# Nanobody substitutions against a Kiloniella response regulator

The target was a response regulator from Kiloniella, possibly a single domain of the protein.

Target sequence: MADILLAEDDDNLRYYLCRALERAGHNVISASNGQEAEETLSFHRFDLVLTDVVMPEKGGLELARIARYHQPEIKIMFITGFSGILMEEKDPSFKSDIVLSKPFHLRDLIDEVNKVVL

Starting nanobody, numbered sequentially along the chain: EVQLVESGGGLVQPGGSLRLSCAASGRLSNVLFVGWFRQAPGKGRELVASIRVSVDRIYYPDSVEGRFTISRDNAKRMVYLQMNSLRAEDTAVYYCAALLRLPSGRIKSYWGQGTQVTVSS

Backbone model:
């Protein structure tokens, strides 16, 4: 069981992922954009940030930098349809982060989350 | 609208104690977290205690763990911070804050005006 911050701007996907992670036994706070996710990070510690790379207000790469500032050893997992953005990123701290490309099977997401946090 | 008002700050000697109080008013629905933050001159604002309301899970950073205790009284709409074994480095303005999920589904934080705590020998 882990505390997960889920940042995803698509309402349907966010709801779907939140429900699936909760059924897998995790505690989830979901945020609809990077600004909400940043505020949530300032109030609590999390085991994992699960974030879409492209979001309004603050994107997932900036959110990951903020999360690591608050918690240097926090786990980061990206979900994205735009893996090219990650390949163009020069910051080496993202090279070891887990990336799950859309479309994905829900079971693969849950399995990967469990590998990272359990 | 939600309003938070802190009280209980003051001047205290090293090793002393203070109890901060935070009164909440307004419509409080779906509170995710309540907590205390502090800001020393020239430094960023930092969390010193929080409660995840749905499960009553409390967090303290290492700098205050064992010395500070957060608590709440839901009937009185109060949040407290008991500060023991105070040190000079605890000198700061202390803020009560709450993070809510609004009916729209959006997340919003609310902050008090702050209360000064000064630890001086």
């Amino acid at each position: 069981m882990a505390d997960i911050l889920l940042a995803e701007d698509d309402d349907n996907l966010r709801y779907y992922l939140c429900r699936a992670l909760e059924r897998a036994g995790h505690n989830v706070i979901s945020a609809s954009n990077g600004q909400e996710a940043e505020e949530t990070l300032s109030f609590h510690r999390f085991d994992l940030v699960l974030t879409d790379v492209v979001m309004p207000e603050k994107g997932g790469l900036e959110l990951a930098r903020i999360a690591r500032y608050h918690q240097p050893e926090i786990k980061i997992m990206f979900i994205t349809g735009f893996s090219g953005i990650l390949m163009e990123e020069k910051d080496p701290s993202f090279k070891s982060d887990i990336v799950l490309s859309k479309p994905f099977h829900l079971r693969d997401l849950i399995d990967e989350v469990n590998k990272v946090v359990l | 609208e939600v309003q938070l008002v802190e009280s209980g700050g003051g001047l205290v000697q090293p090793g002393g104690s203070l109890r901060l109080s935070c009164a909440a008013s307004g419509r409080l629905s779906n509170v995710l977290f309540v907590g205390w933050f502090r800001q020393a001159p020239g430094k960023g604002r930092e969390l010193v205690a929080s409660i995840r309301v749905s499960v009553d899970r409390i967090y303290y950073p290492d700098s205050v763990e064992g010395r500070f205790t957060i608590s709440r009284d839901n009937a009185k709409r109060m949040v407290y911070l008991q500060m023991n074994s105070l040190r000079a480095e605890d000198t700061a303005v202390y803020y009560c804050a709450a993070l809510l999920r609004l009916p729209s589904g959006r997340i919003k934080s609310y902050w008090g005006q702050g209360t000064q705590v000064t630890v001086s020998s």

All structures and binding outcomes reported here were computed rather than measured.

## Contacts from CDR3 and CDR2

Per the model, binding after L99I, relative to the parent sequence, moved sharply downward. The binder's Leu99, in CDR3, had packed against Glu39, Thr40 and Phe43 on a target helix, and the isoleucine candidate gave no reliable complex. Isoleucine branches closer to the backbone, so the site may be sensitive to shape as well as hydrophobicity.

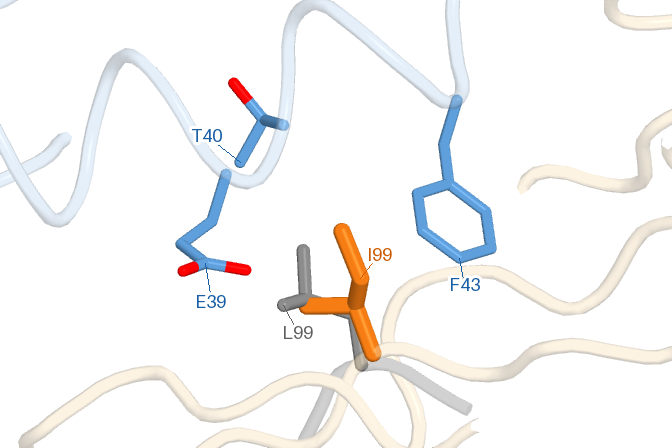
L99I beside target Glu39, Thr40 and Phe43, with the old side chain gray, the new one orange and target residues blue. Dashes in these pictures mark polar contacts in a single prediction; only those that persist from model to model count as bonds in the text.

The I107L candidate brought no clear predicted gain or loss. Either side chain at this CDR3 position packed against target Glu36, and the backbone hydrogen bond to that residue persisted, as expected of a bond that needs no particular side chain. New contacts from binder Leu32 to target Ile29 and binder Arg101 to target Ser30 gave no evident benefit, and Ile107 stayed.

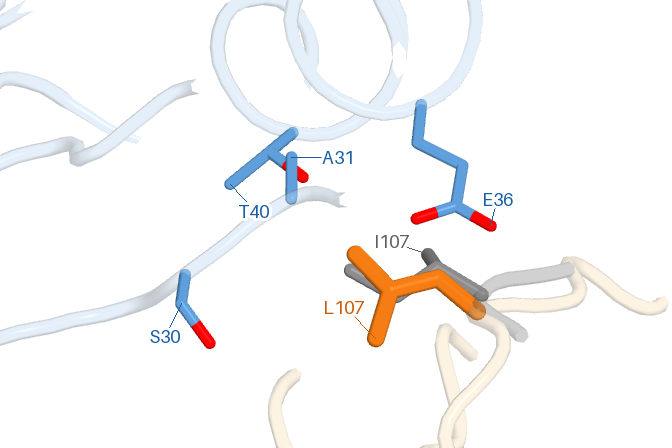
I107L with target Ser30, Ala31, Glu36 and Thr40.

R52K+Y59F pushed predicted binding essentially nowhere. In CDR2, Lys52 reproduced the arginine's salt bridge to target Asp3 and its packing against target Ile29, while Phe59 lay against target Arg45 as the tyrosine had. Binder Leu32 again reached Ile29. Preserving the charge and the ring apparently sufficed, but the parent sequence was unchanged.

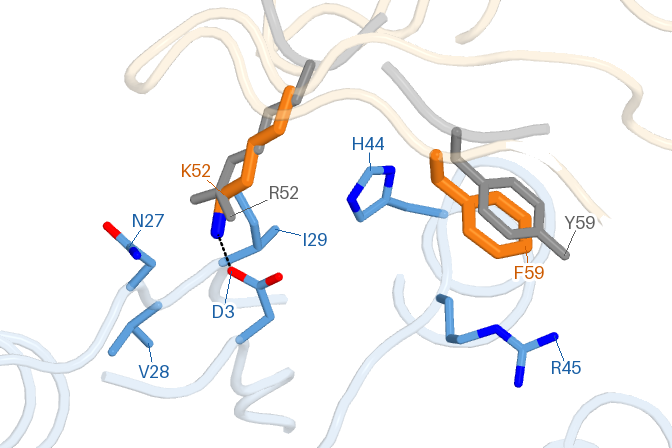
R52K+Y59F with target Asp3, Asn27, Ile29, His44 and Arg45.

## CDR3 near target Ser30 and Glu36

With R101N in place, the binder was predicted to underperform the parent sequence. Its Arg101 had donated a hydrogen bond to the backbone of target Ser30, whereas asparagine made no lasting contact. The shorter side chain probably could not span the gap, and it was rejected.

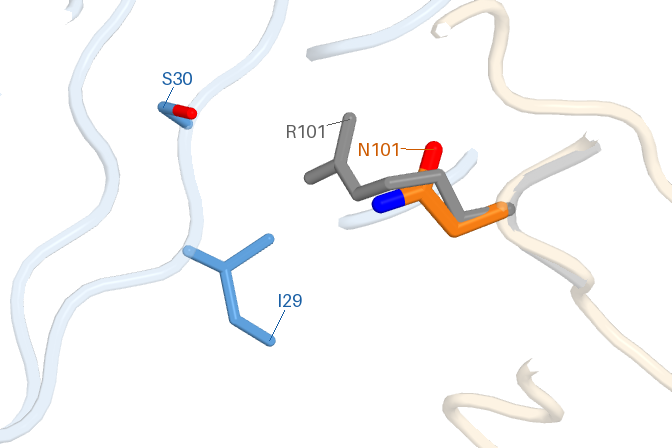
R101N with target Ile29 and Ser30.

Modelled binding after R101S+R106K also moved downward. Binder Ser101, like asparagine, lost the bond to target Ser30. Binder Lys106 formed a hydrogen bond to target Ser32, where arginine had only grazed target Glu36. Neither substitution was kept. The decline was consistent with a need for reach at position 101, although the pair did not separate the two effects.

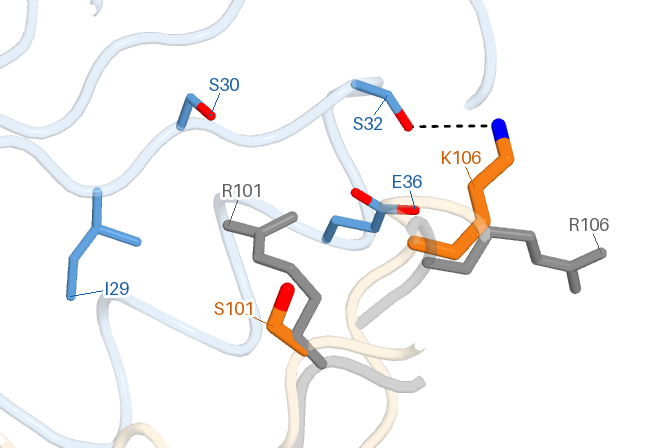
R101S+R106K with target Ile29, Ser30, Ser32 and Glu36.

The R106H candidate was predicted to bind better and became the parent sequence. In place of arginine's marginal contact, the binder's His106 both packed against target Glu36 and hydrogen-bonded to it. A compact ring bearing a donor may suit this helical glutamate better than a long, flexible chain, even a positively charged one.

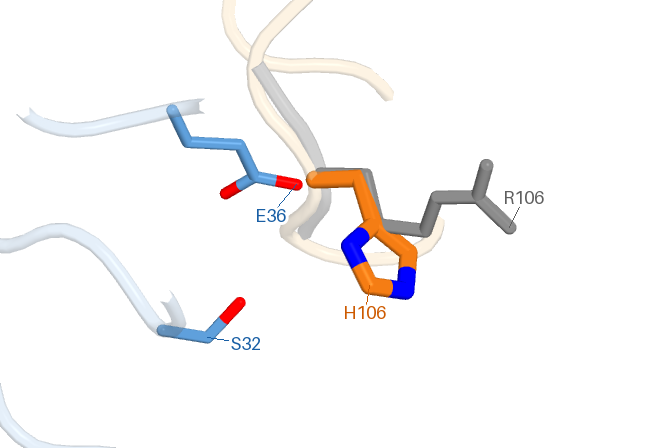
R106H with target Ser32 and Glu36.

## Around target Phe43, His44 and Arg45

R57Y+L99I pushed predicted binding far below that of the new parent sequence and was discarded. In CDR2, Tyr57 gave up the arginine's salt bridge to target Asp3 and rested against target His44. Binder Ile99 still met target Thr40 and Phe43 and added Glu39. Elsewhere, binder Phe33 gained contact with Thr40, and binder Ser109 lost contact with Phe43. These shifts did not readily explain so large a drop, but L99I alone had already been damaging, so the lost charge could not be singled out.

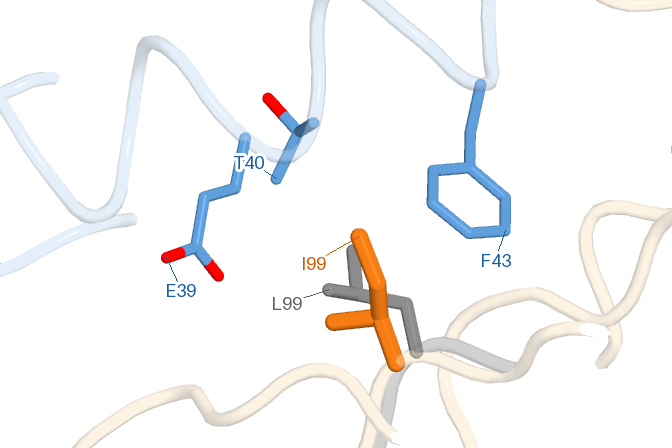
L99I with target Glu39, Thr40 and Phe43.

With S50G in place, the binder fell far short of the parent sequence in predicted binding. Its Ser50, in CDR2, had hydrogen-bonded to the backbone of target Phe43, and with glycine the model could not place the binder reliably. Glycine removes the hydroxyl and loosens the backbone, either of which may have mattered. Serine was retained.

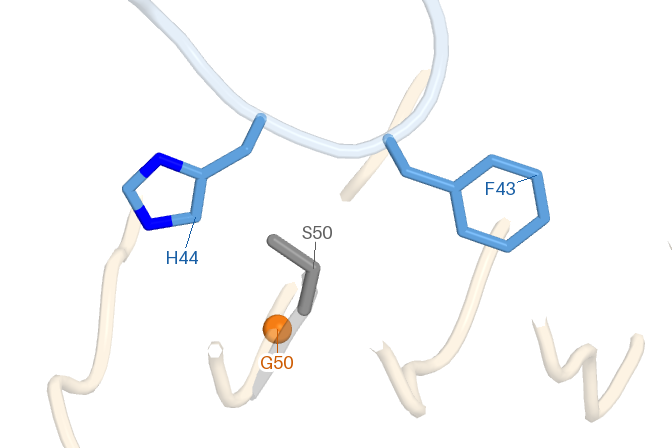
S50G with target Phe43 and His44.

Per the model, binding after Y59V moved downward, and the substitution was dropped. Binder Val59 still touched target Arg45, and binder His106 gained a hydrogen bond to target Ser32, but binder Leu47 and Ser109 both lost contact with target Phe43. Since phenylalanine had been tolerated in an earlier pair, a broad ring against Arg45 may help seat the neighboring interface.

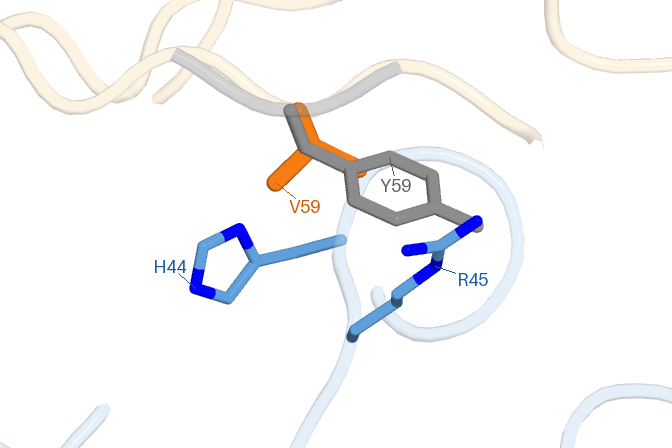
Y59V with target His44 and Arg45.

The S50W+R57Y candidate was predicted to bind far worse and was set aside. It yielded no dependable complex, having replaced both the binder serine that bonded to target Phe43 and the binder arginine that paired with target Asp3. Tryptophan plausibly crowded a site suited to a small donor, though the tyrosine may also have contributed.

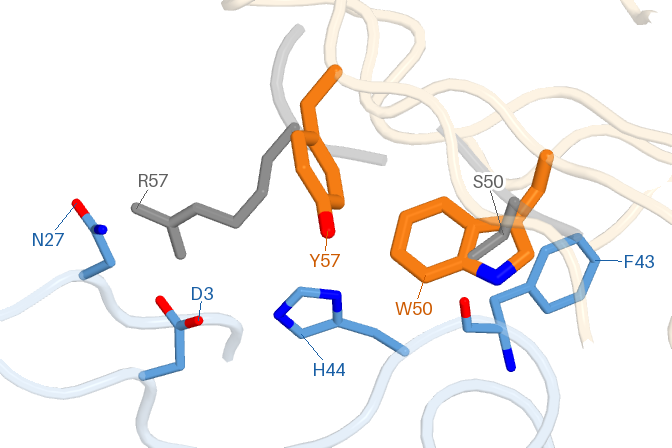
S50W+R57Y with target Asp3, Asn27, Phe43 and His44.

F33I pushed predicted binding upward and joined R106H in the parent sequence. This CDR1 position packed against target Ile29, Phe43 and His44 both before and after, so the smaller aliphatic side chain may simply have fitted more comfortably. Contacts in the binder's CDR2 also shifted: Arg52 lost its salt bridge to target Asp3 and packed against His44, Val55 reached target Asn27, and Arg57 added packing against Asp3.

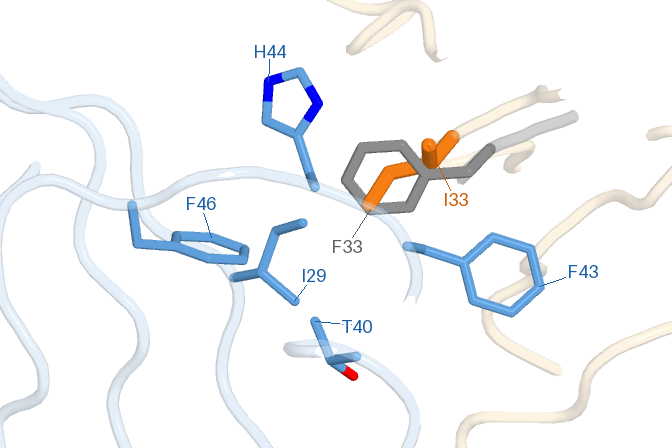
F33I with target Ile29, Thr40, Phe43, His44 and Phe46.

## Target Asp3 and the Phe43 patch

With R57N in place, the binder roughly matched the parent sequence in predicted binding. Its Asn57 hydrogen-bonded to target Asp3, replacing the arginine's salt bridge and packing, while its Ile33 lost contact with target His44. A neutral donor therefore seemed adequate here, although Arg57 was kept.

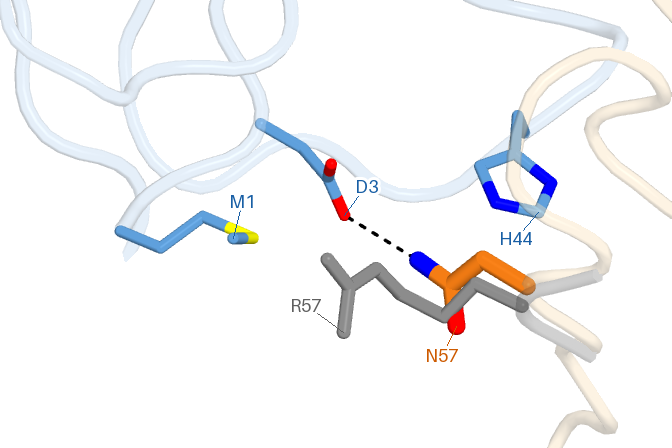
R57N with target Met1, Asp3 and His44.

Modelled binding after S50G, now applied to the parent sequence containing Ile33, moved downward. Here binder Ser50 had hydrogen-bonded to both the target Phe43 backbone and target His44. Glycine only brushed Phe43, and binder Tyr59 lost a hydrogen bond to target Arg45. A loss in two backgrounds supported a role for the hydroxyl, and serine again stayed.

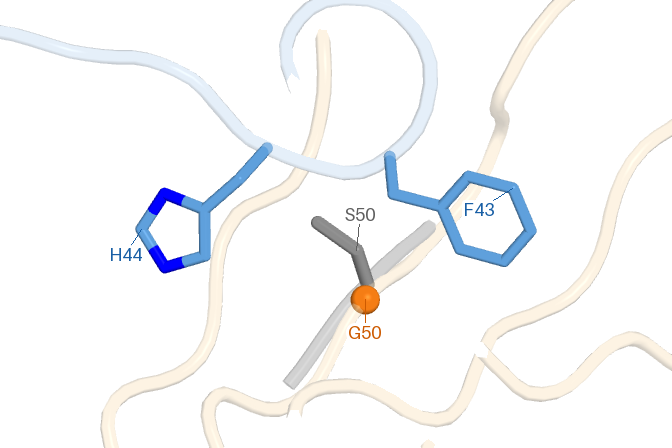
S50G with target Phe43 and His44.

The L99F candidate was predicted to bind far worse and was rejected. The binder's leucine had fitted against target Glu39, Thr40 and Phe43, but phenylalanine produced no credible binding arrangement. Together with the isoleucine results, this suggested a snug site that tolerated neither altered branching nor extra bulk.

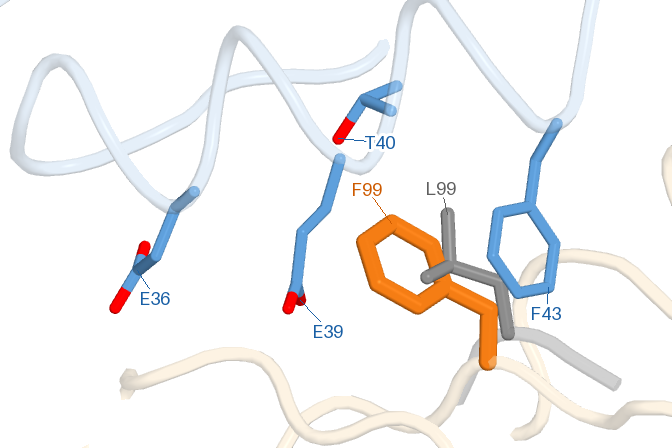
L99F with target Glu36, Glu39, Thr40 and Phe43.

## CDR2 against the target's strands

R52K+S54D left predicted binding about where it was and was not adopted. Binder Lys52 kept the arginine's packing against target Ile29 and His44, packed and formed a salt bridge with target Asp3, and hydrogen-bonded to target Asn27. Binder Asp54 also bonded to Asn27, which serine had scarcely reached. Meanwhile, binder Ile33 lost His44 and binder Tyr59 lost its bond to target Arg45. The added polar contacts may have done little more than repay the cost of shedding water.

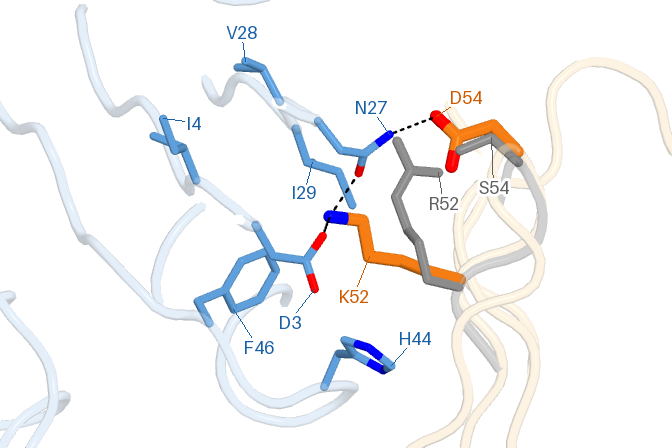
R52K+S54D with target Asp3, Asn27, Ile29 and His44.

With R52L+I58L in place, the binder was predicted to outperform the parent sequence, and both substitutions were kept. Binder Leu52 packed against target Ile29 and His44, as arginine had, and also against target Asp3. Binder Leu58 made slight contact with His44, where isoleucine had no steady partner. Binder Ser54 gained a hydrogen bond to target Asn27, while the Ile33 contact with His44 and the Tyr59 bond to target Arg45 were again lost. Leucine may suit the nonpolar surface of Ile29 better than an arginine with no salt bridge, but neither substitution was tested alone.

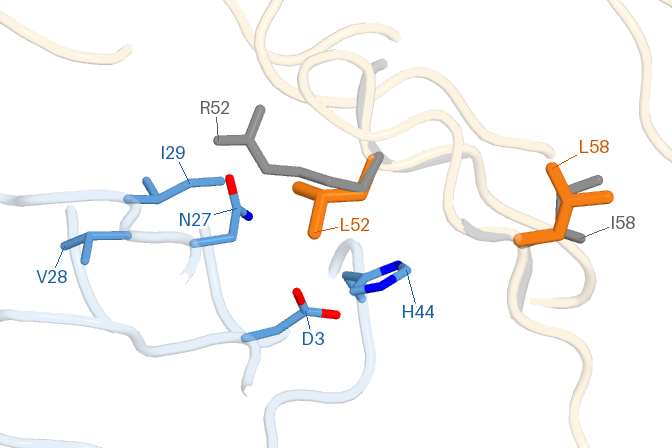
R52L+I58L with target Asp3, Asn27, Ile29 and His44.

## The complete interface

The best design carried F33I+R52L+I58L+R106H. It was predicted to bind far better than the starting nanobody, and its interface was modelled with confidence.

Final sequence: EVQLVESGGGLVQPGGSLRLSCAASGRLSNVLIVGWFRQAPGKGRELVASILVSVDRLYYPDSVEGRFTISRDNAKRMVYLQMNSLRAEDTAVYYCAALLRLPSGHIKSYWGQGTQVTVSS

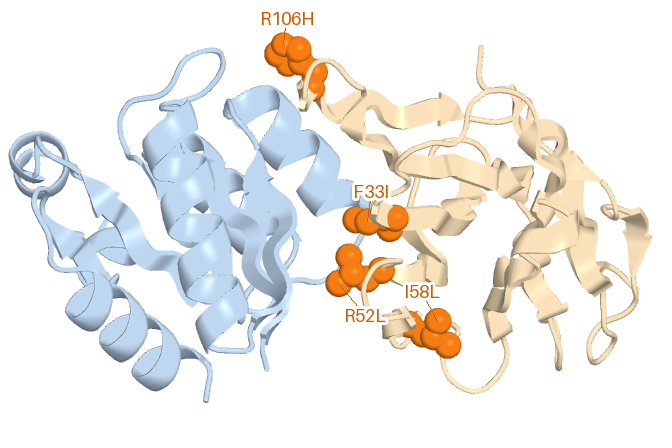
The final complex, with the target pale blue, the binder pale orange and side chains that differ from the start as orange spheres.

The predictions favored a largely hydrophobic enclosure of target Phe43, formed by binder Ile33, Phe37, Leu47, Ala97, Leu99, Ser109 and Trp111. Of these, only positions 33 and 99 were varied, and shape appeared to matter at both: isoleucine was preferred to phenylalanine at 33, and leucine to either at 99. Beside them, binder Ser50 supplied a small hydrogen-bond donor for the Phe43 backbone.

Around this center, the predictions favored a long donor at binder position 101 for target Ser30, histidine at 106 for target Glu36, and an aromatic ring at 59 for target Arg45. Target Asp3 accepted a charged or neutral donor at binder position 57, and binder position 107 accepted isoleucine or leucine. Position 52 did not need a charge, as leucine, introduced together with Leu58, served well against target Ile29. The changes to avoid, on these predictions, were reshaping binder Leu99, removing the Ser50 hydroxyl or probably adding bulk there, shortening Arg101, and replacing the ring at 59 with a small side chain.